# Fitting a minibinder to barstar, side chain by side chain

An isoleucine sits on a helix of cyanobacterial barstar, a nonpolar side chain with an acidic neighbour one turn away on either side. Barstar, known as the inhibitor of the ribonuclease barnase, is the target here, and a 78-residue minibinder lies across that isoleucine.

Target sequence: MNNILATLQGDREPGIYTITGDLALDELIAACEERHFKLFVIEGDRIASKSDFLRESSQVMNFPDYFGANWDGFEECLTDLEWLPANGYVVLYLHPEHFATAQPDDWAVLISILRSAVEQWKDTESPLFVFLQPHPSSSIEFEKL

Starting binder: SEEARRRFIDFILEEGRREIEEEGVSLEEVREVLEEAFEEGRISEEEAERNIENPDDLRSNLNAYLVLIRRLLKERSQ

The two are predicted to dock like this:
């Protein structure tokens, strides 16, 4: 938990990180609220496909009615977020291994979009952080916190 | 304030009702969990006040709080 909070305070660059320890969600919510960050929690237990992910993420991030429910639309909305102005954005994706295992090609497209979005937000005053918390038995690996 | 806490909880129960019912728990049980979270300092009065003062922000935070509620319910049931 302390590594996550330190990351949000600037100890690490915006990026995609793997959380391997216990997550105190109430503490993360409070930290984001205090910093005027928007926290998007995606529960991956019910996400095993591209269509599942697009549906869930659009609801979580309150994408506008014109969202086309495809990867191009997702990338456009994720890099826009004008309807949710904030000092920063945090995506917490719990149990991402279900999607990654079931549809690895679409998982790779998602990761490519997330990396691009992180880089695009670096040009602004509002960073984007992505925290993945896979099941401990998962092979998903990004920089660990 | 007590008023902000009450309005915050009412909003979660109203706007999250569908998700709460899908979990098979009563609204009263969720209210109890939220009240306990405030009493234990897991959600602060200041946090609730900021959410209530910015309705669009509270709506955008609903999902995160619903996930938290789900976890707190599991903690109670052991």

All structures here are modelled, and every verdict on binding is a prediction drawn from them, not a measurement.

The binder's fourth helix makes most of the starting contacts. Its Ala64, Tyr65 and Leu68 surround the isoleucine, barstar's Ile29, while its Asp57 and Arg70 form salt bridges with the target's Lys38 and Glu43. Each step mutates the best binder so far, called the template, and is judged against it.

## 1. V67K

Problem: Can lysine stand in for Val67 on the binder's fourth helix?

Solution: V67K is predicted to bind far more weakly. Valine rests against the target's Leu25, Val41 and Glu43, whereas the lysine variant finds no reliable binding position. Burying a charge between two nonpolar residues probably costs more than nearby Glu43 can repay.

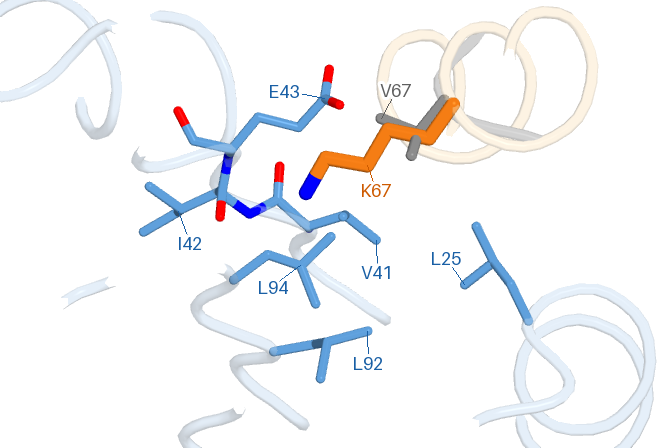
V67K laid onto the template's pose, with the old side chain gray, the new one orange, and target residues including Leu25, Val41 and Glu43 blue. In every panel, a dashed line is a polar contact in that particular model; some don't hold up in repeat predictions, and the text doesn't count them.

## 2. E47K

Problem: What does reversing the charge of Glu47, on the binder's third helix, do?

Solution: E47K underperforms in silico. Glutamate lies against the target's Ala30, but lysine only grazes Ala30, Glu33 and Glu34, and binder Arg50 loses its salt bridge to Glu33. Opposite charge alone seems insufficient when the side chain makes no firm contact.

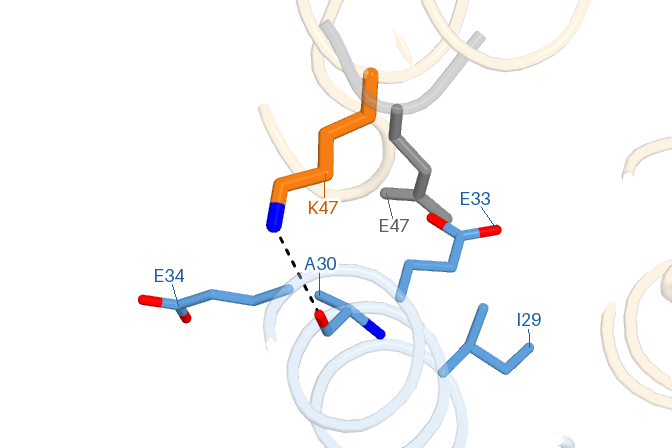
E47K beside the target's Ala30, Glu33 and Glu34.

## 3. S60D

Problem: How does aspartate fare in place of Ser60 on the binder's fourth helix?

Solution: S60D leaves predicted affinity about the same. A hydrogen bond to the target's Lys38 becomes a salt bridge, with added packing against Lys38 and Leu84. The cost of stripping water from a carboxylate may cancel the gain.

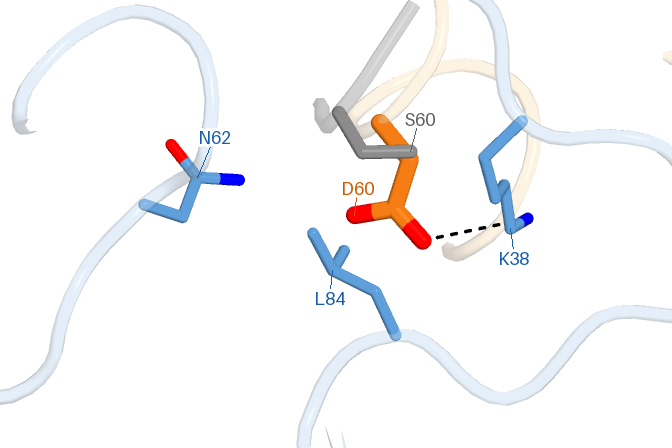
S60D with the target's Lys38 and Leu84.

## 4. R42Y

Problem: Does an aromatic ring suit the binder's loop position held by Arg42?

Solution: Predicted affinity is lower with R42Y. Tyrosine still leans on the target's Asp26 but cannot form arginine's salt bridge, which suggests that the charge contributes.

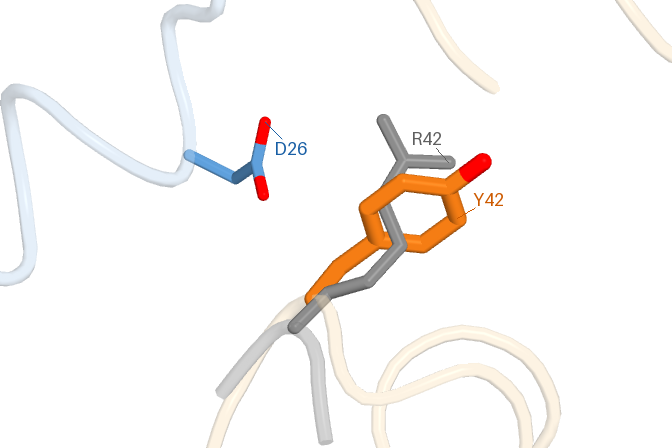
R42Y next to the target's Asp26.

## 5. L68R

Problem: What happens when Leu68, on the binder's fourth helix, becomes arginine?

Solution: L68R underperforms badly in silico. Leucine covers the target's Asp26 and Ile29, and with arginine the binder can no longer be placed with confidence. Although Asp26 offers a possible partner, the charged group probably suits the nonpolar surface of Ile29 poorly.

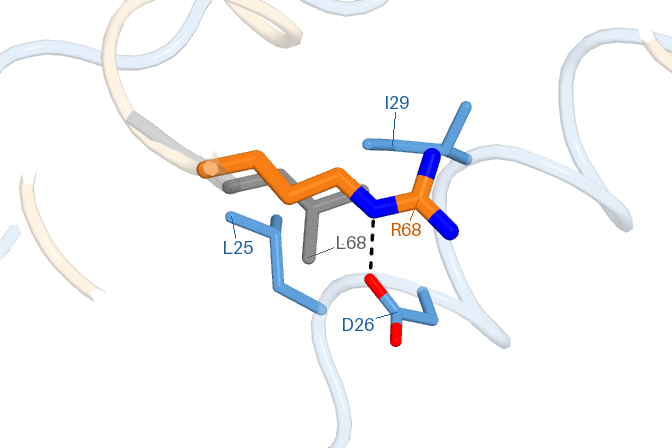
L68R with the target's Leu25, Asp26 and Ile29.

## 6. E47L+D57E

Problem: What comes of leucine at binder position 47 together with a longer acid at 57?

Solution: E47L+D57E is predicted to bind about as tightly as the template, which stays in place. Leu47 touches the target's Ala30 and Glu34, while Glu57 loses the salt bridge to target Lys38. At barstar's Glu33, the bridge from binder Arg50 gives way to contacts from Tyr65. Gains and losses may offset each other.

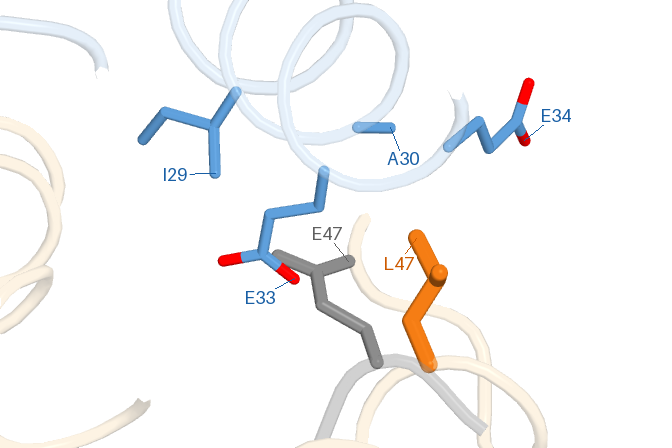
E47L near the target's Ala30, Glu33 and Glu34.

## 7. N61F

Problem: How does phenylalanine compare with Asn61 on the binder's fourth helix?

Solution: N61F is predicted to bind more tightly and becomes the template. Asparagine hardly reaches the target's Glu33 and Lys38, whereas the ring settles against Cys32, Glu33 and Leu39. Binder Ala64 also meets Leu39. The newly covered nonpolar surface apparently outweighs the loss of binder Arg50's salt bridge.

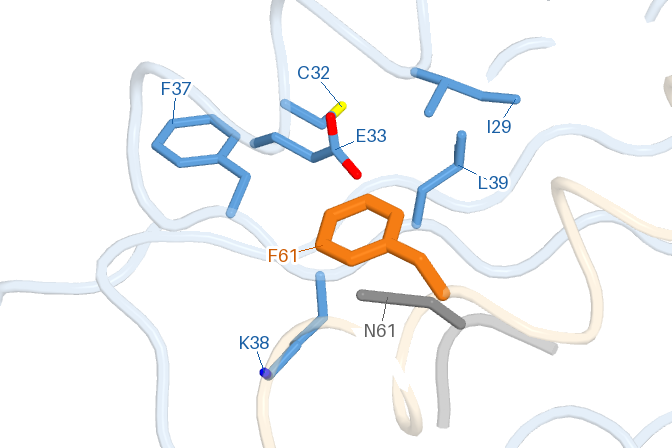
N61F among target residues including Cys32, Glu33 and Leu39.

## 8. S60T

Problem: Does adding a methyl group to the binder's Ser60 matter?

Solution: S60T outperforms the template in silico and is carried forward. Threonine keeps serine's hydrogen bond and packing with the target's Lys38 and also reaches Leu84. Aspartate reaches that leucine too, but threonine is uncharged, which may make the contact cheaper.

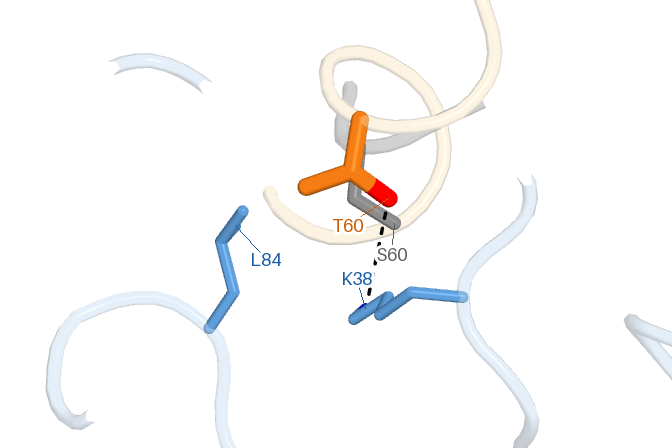
S60T with the target's Lys38 and Leu84.

## 9. R42K

Problem: Can lysine replace Arg42 in the binder's loop?

Solution: Predicted affinity holds roughly steady with R42K, and the template keeps arginine. In this comparison both side chains simply rest on the target's Asp26. A long, positive residue of either kind seems acceptable beside that acid.

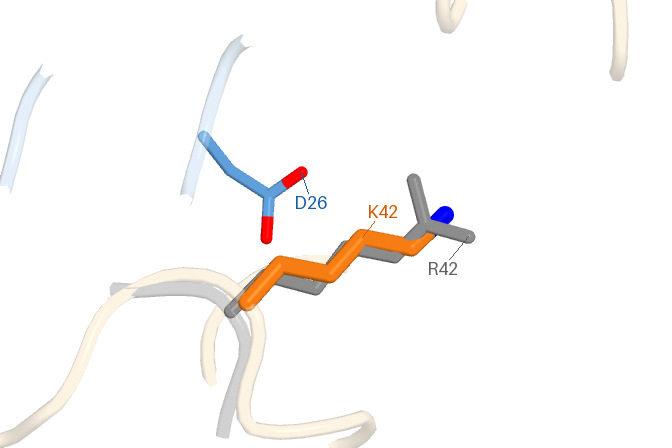
R42K beside the target's Asp26.

## 10. E47Q+R71V

Problem: What follows from removing two binder charges, at Glu47 and at the fourth helix's Arg71?

Solution: Predicted affinity is higher with E47Q+R71V, and both mutations join the template. Glu47 had been sitting close to the like charge of target Glu33, while glutamine hydrogen-bonds to it and contacts Ala30. Val71 gives up arginine's hydrogen bonds to the target's Gln133 and Leu23 backbone and makes no lasting contact. Relief of repulsion is a plausible cause, but neither mutation is tested alone.

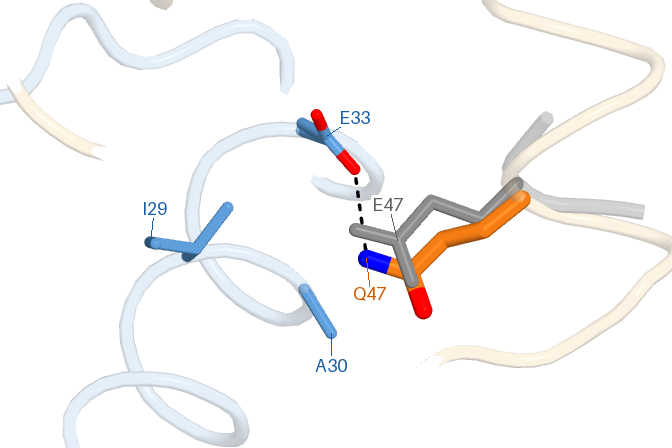
E47Q with the target's Ile29, Ala30 and Glu33.

## 11. R59P

Problem: What is the effect of proline in place of the binder's Arg59?

Solution: R59P is predicted to bind more weakly. Neither residue holds a steady contact with barstar, so contacts do not explain the result. Proline lacks the backbone hydrogen that a helix uses for bonding, and may distort the fourth helix just ahead of Thr60 and Phe61.

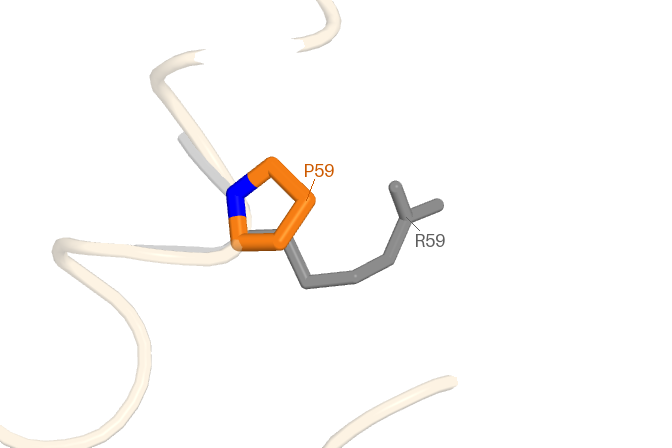
R59P, with no target residue near enough to draw.

## 12. D57Q+F61R

Problem: How does the binder respond to glutamine at 57 and arginine at 61?

Solution: D57Q+F61R roughly matches the template in silico and is not kept. Gln57 trades the salt bridge with target Lys38 for a hydrogen bond. Arg61 still lies on the target's Glu33, but leaves Cys32 and Leu39 and brings a positive charge near Lys38. These mostly unfavorable changes do not account for the tie.

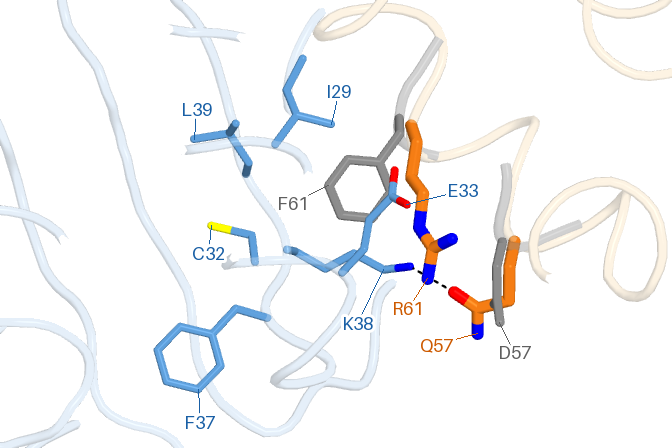
D57Q+F61R with target residues including Cys32, Glu33, Lys38 and Leu39.

## 13. R42F+N51G

Problem: What about phenylalanine at binder position 42, paired with glycine for the third helix's Asn51?

Solution: R42F+N51G lowers predicted affinity. Phe42 touches the target's Asp26 without the salt bridge, and Gly51 loses asparagine's hydrogen bond to target Glu33. Glycine may also loosen the helix. The result echoes R42Y, though either mutation could be responsible.

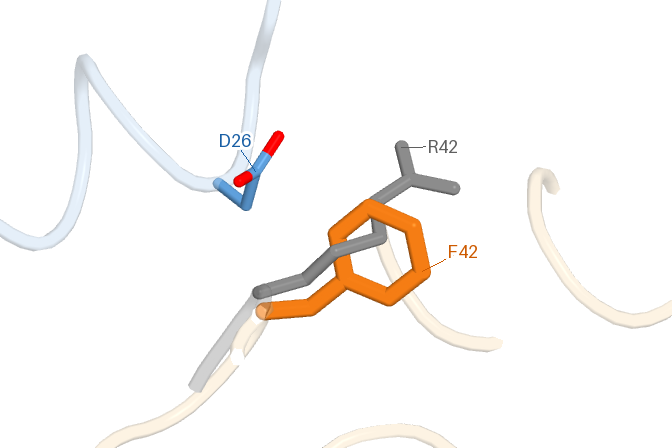
R42F next to the target's Asp26.

## 14. D57Q+L68Y

Problem: How does tyrosine at binder position 68 fare alongside glutamine at 57?

Solution: D57Q+L68Y makes little difference to predicted affinity, so the template stands. Tyr68 keeps leucine's contacts with the target's Leu25 and Asp26 but not Ile29, and Gln57 only brushes its former partner Lys38. Position 68 appears to accept another large, uncharged residue, at least in this pairing.

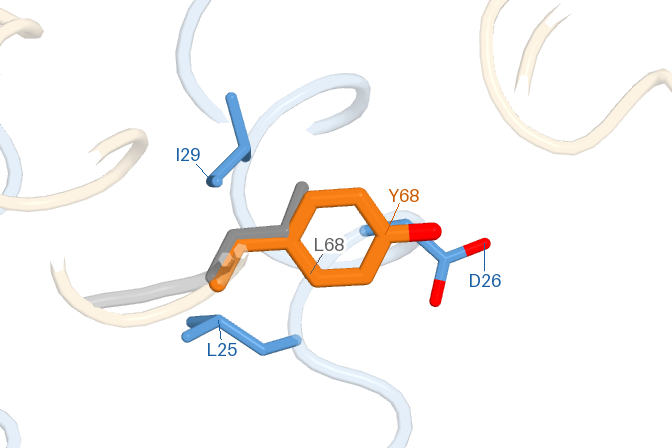
L68Y with the target's Leu25, Asp26 and Ile29.

## 15. F61L

Problem: Can leucine take over from the binder's Phe61?

Solution: F61L underperforms in silico. Leucine retains contact with the target's Glu33 but loses Cys32 and Leu39, so nonpolar character alone seems insufficient. Arginine loses the same contacts without a net penalty in step 12, perhaps helped by its charge near Glu33 or by the accompanying mutation.

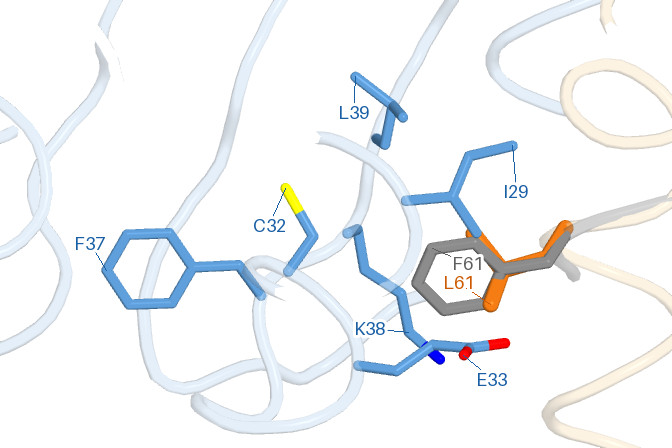
F61L among target residues including Cys32, Glu33 and Leu39.

## 16. L68V

Problem: What changes when the binder's Leu68 becomes valine, one carbon smaller?

Solution: Predicted affinity is far lower with L68V. Leucine spans the target's Leu25, Asp26 and Ile29, while valine reaches only Leu25. Other contacts go too, including the hydrogen bond from binder Thr60 to target Lys38. The shorter side chain, also less suited to a helix, may shift how the binder sits.

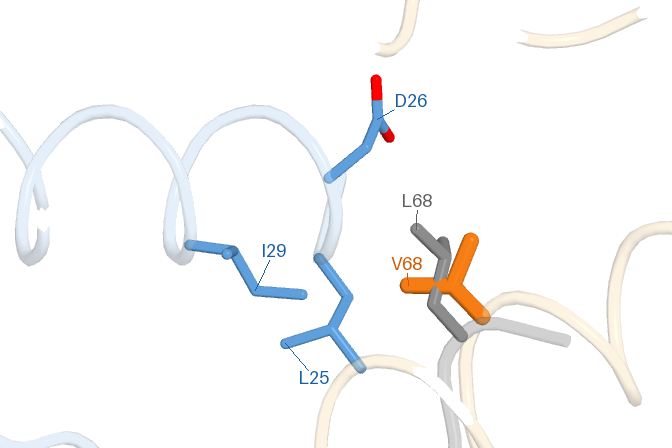
L68V beside the target's Leu25, Asp26 and Ile29.

## 17. Q47M

Problem: Does methionine serve in place of the binder's Gln47?

Solution: The Q47M variant is predicted to bind more weakly. Methionine lies against the target's Glu33, but glutamine's hydrogen bond to it and contact with Ala30 are gone. Since the two residues are similar in size, the amide probably makes the difference.

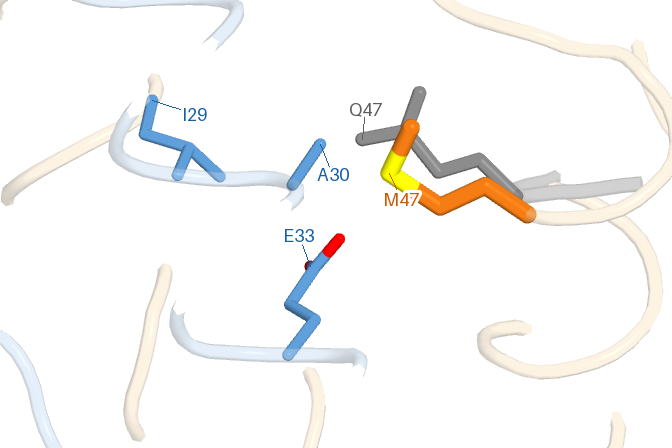
Q47M with the target's Ile29, Ala30 and Glu33.

## 18. L68D

Problem: How does aspartate behave at binder position 68?

Solution: L68D underperforms by a wide margin in silico. Leucine's contacts with the target's Leu25, Asp26 and Ile29 give way to a complex with no dependable arrangement. Aspartate likely covers too little nonpolar surface and repels Asp26.

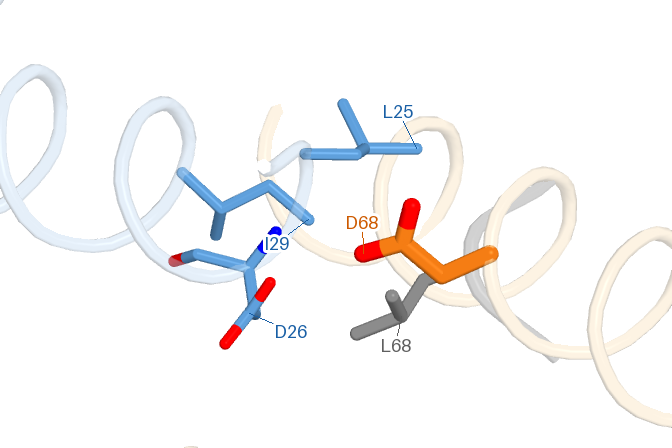
L68D laid onto the template's pose, with the target's Leu25, Asp26 and Ile29.

## The resulting design

The best design is the template from step 10, which carries E47Q+S60T+N61F+R71V. It is predicted to bind far more tightly than the starting binder, and its interface is modelled with confidence.

Final binder: SEEARRRFIDFILEEGRREIEEEGVSLEEVREVLEEAFEEGRISEEQAERNIENPDDLRTFLNAYLVLIRVLLKERSQ

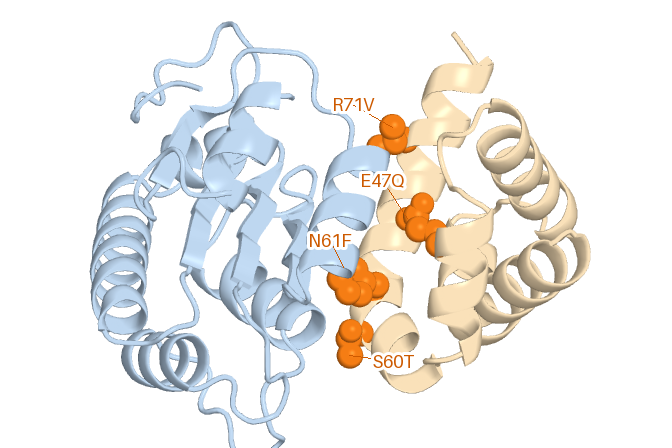
The whole final complex, with barstar pale blue, the binder pale orange and the side chains that differ from the start as orange spheres.

## What barstar wants from a binder

The predictions favor a helix with a nonpolar face laid over barstar's Leu25, Ile29, Leu39 and Val41. Binder Ala64, Tyr65, Val67 and Leu68 form that face, and position 68 does best with a large, uncharged side chain. Phenylalanine at 61 extends the face to the target's Cys32 and Leu39, while threonine at 60 combines a hydrogen bond to target Lys38 with packing against Leu84.

Around the rim, the models favor a positive residue at binder position 42 beside the target's Asp26, and neutral amides at 47 and 51 facing Glu33, although the evidence for the amides comes partly from paired mutations. Binder Asp57 and Arg70 add salt bridges to the target's Lys38 and Glu43. The first appears replaceable, and the second is untested.

The largest predicted losses come from a charge at binder position 67 or 68, or from shortening Leu68 to valine. The predictions also argue against aromatic rings at 42, lysine or methionine at 47, leucine at 61, and proline at 59 within the main binding helix.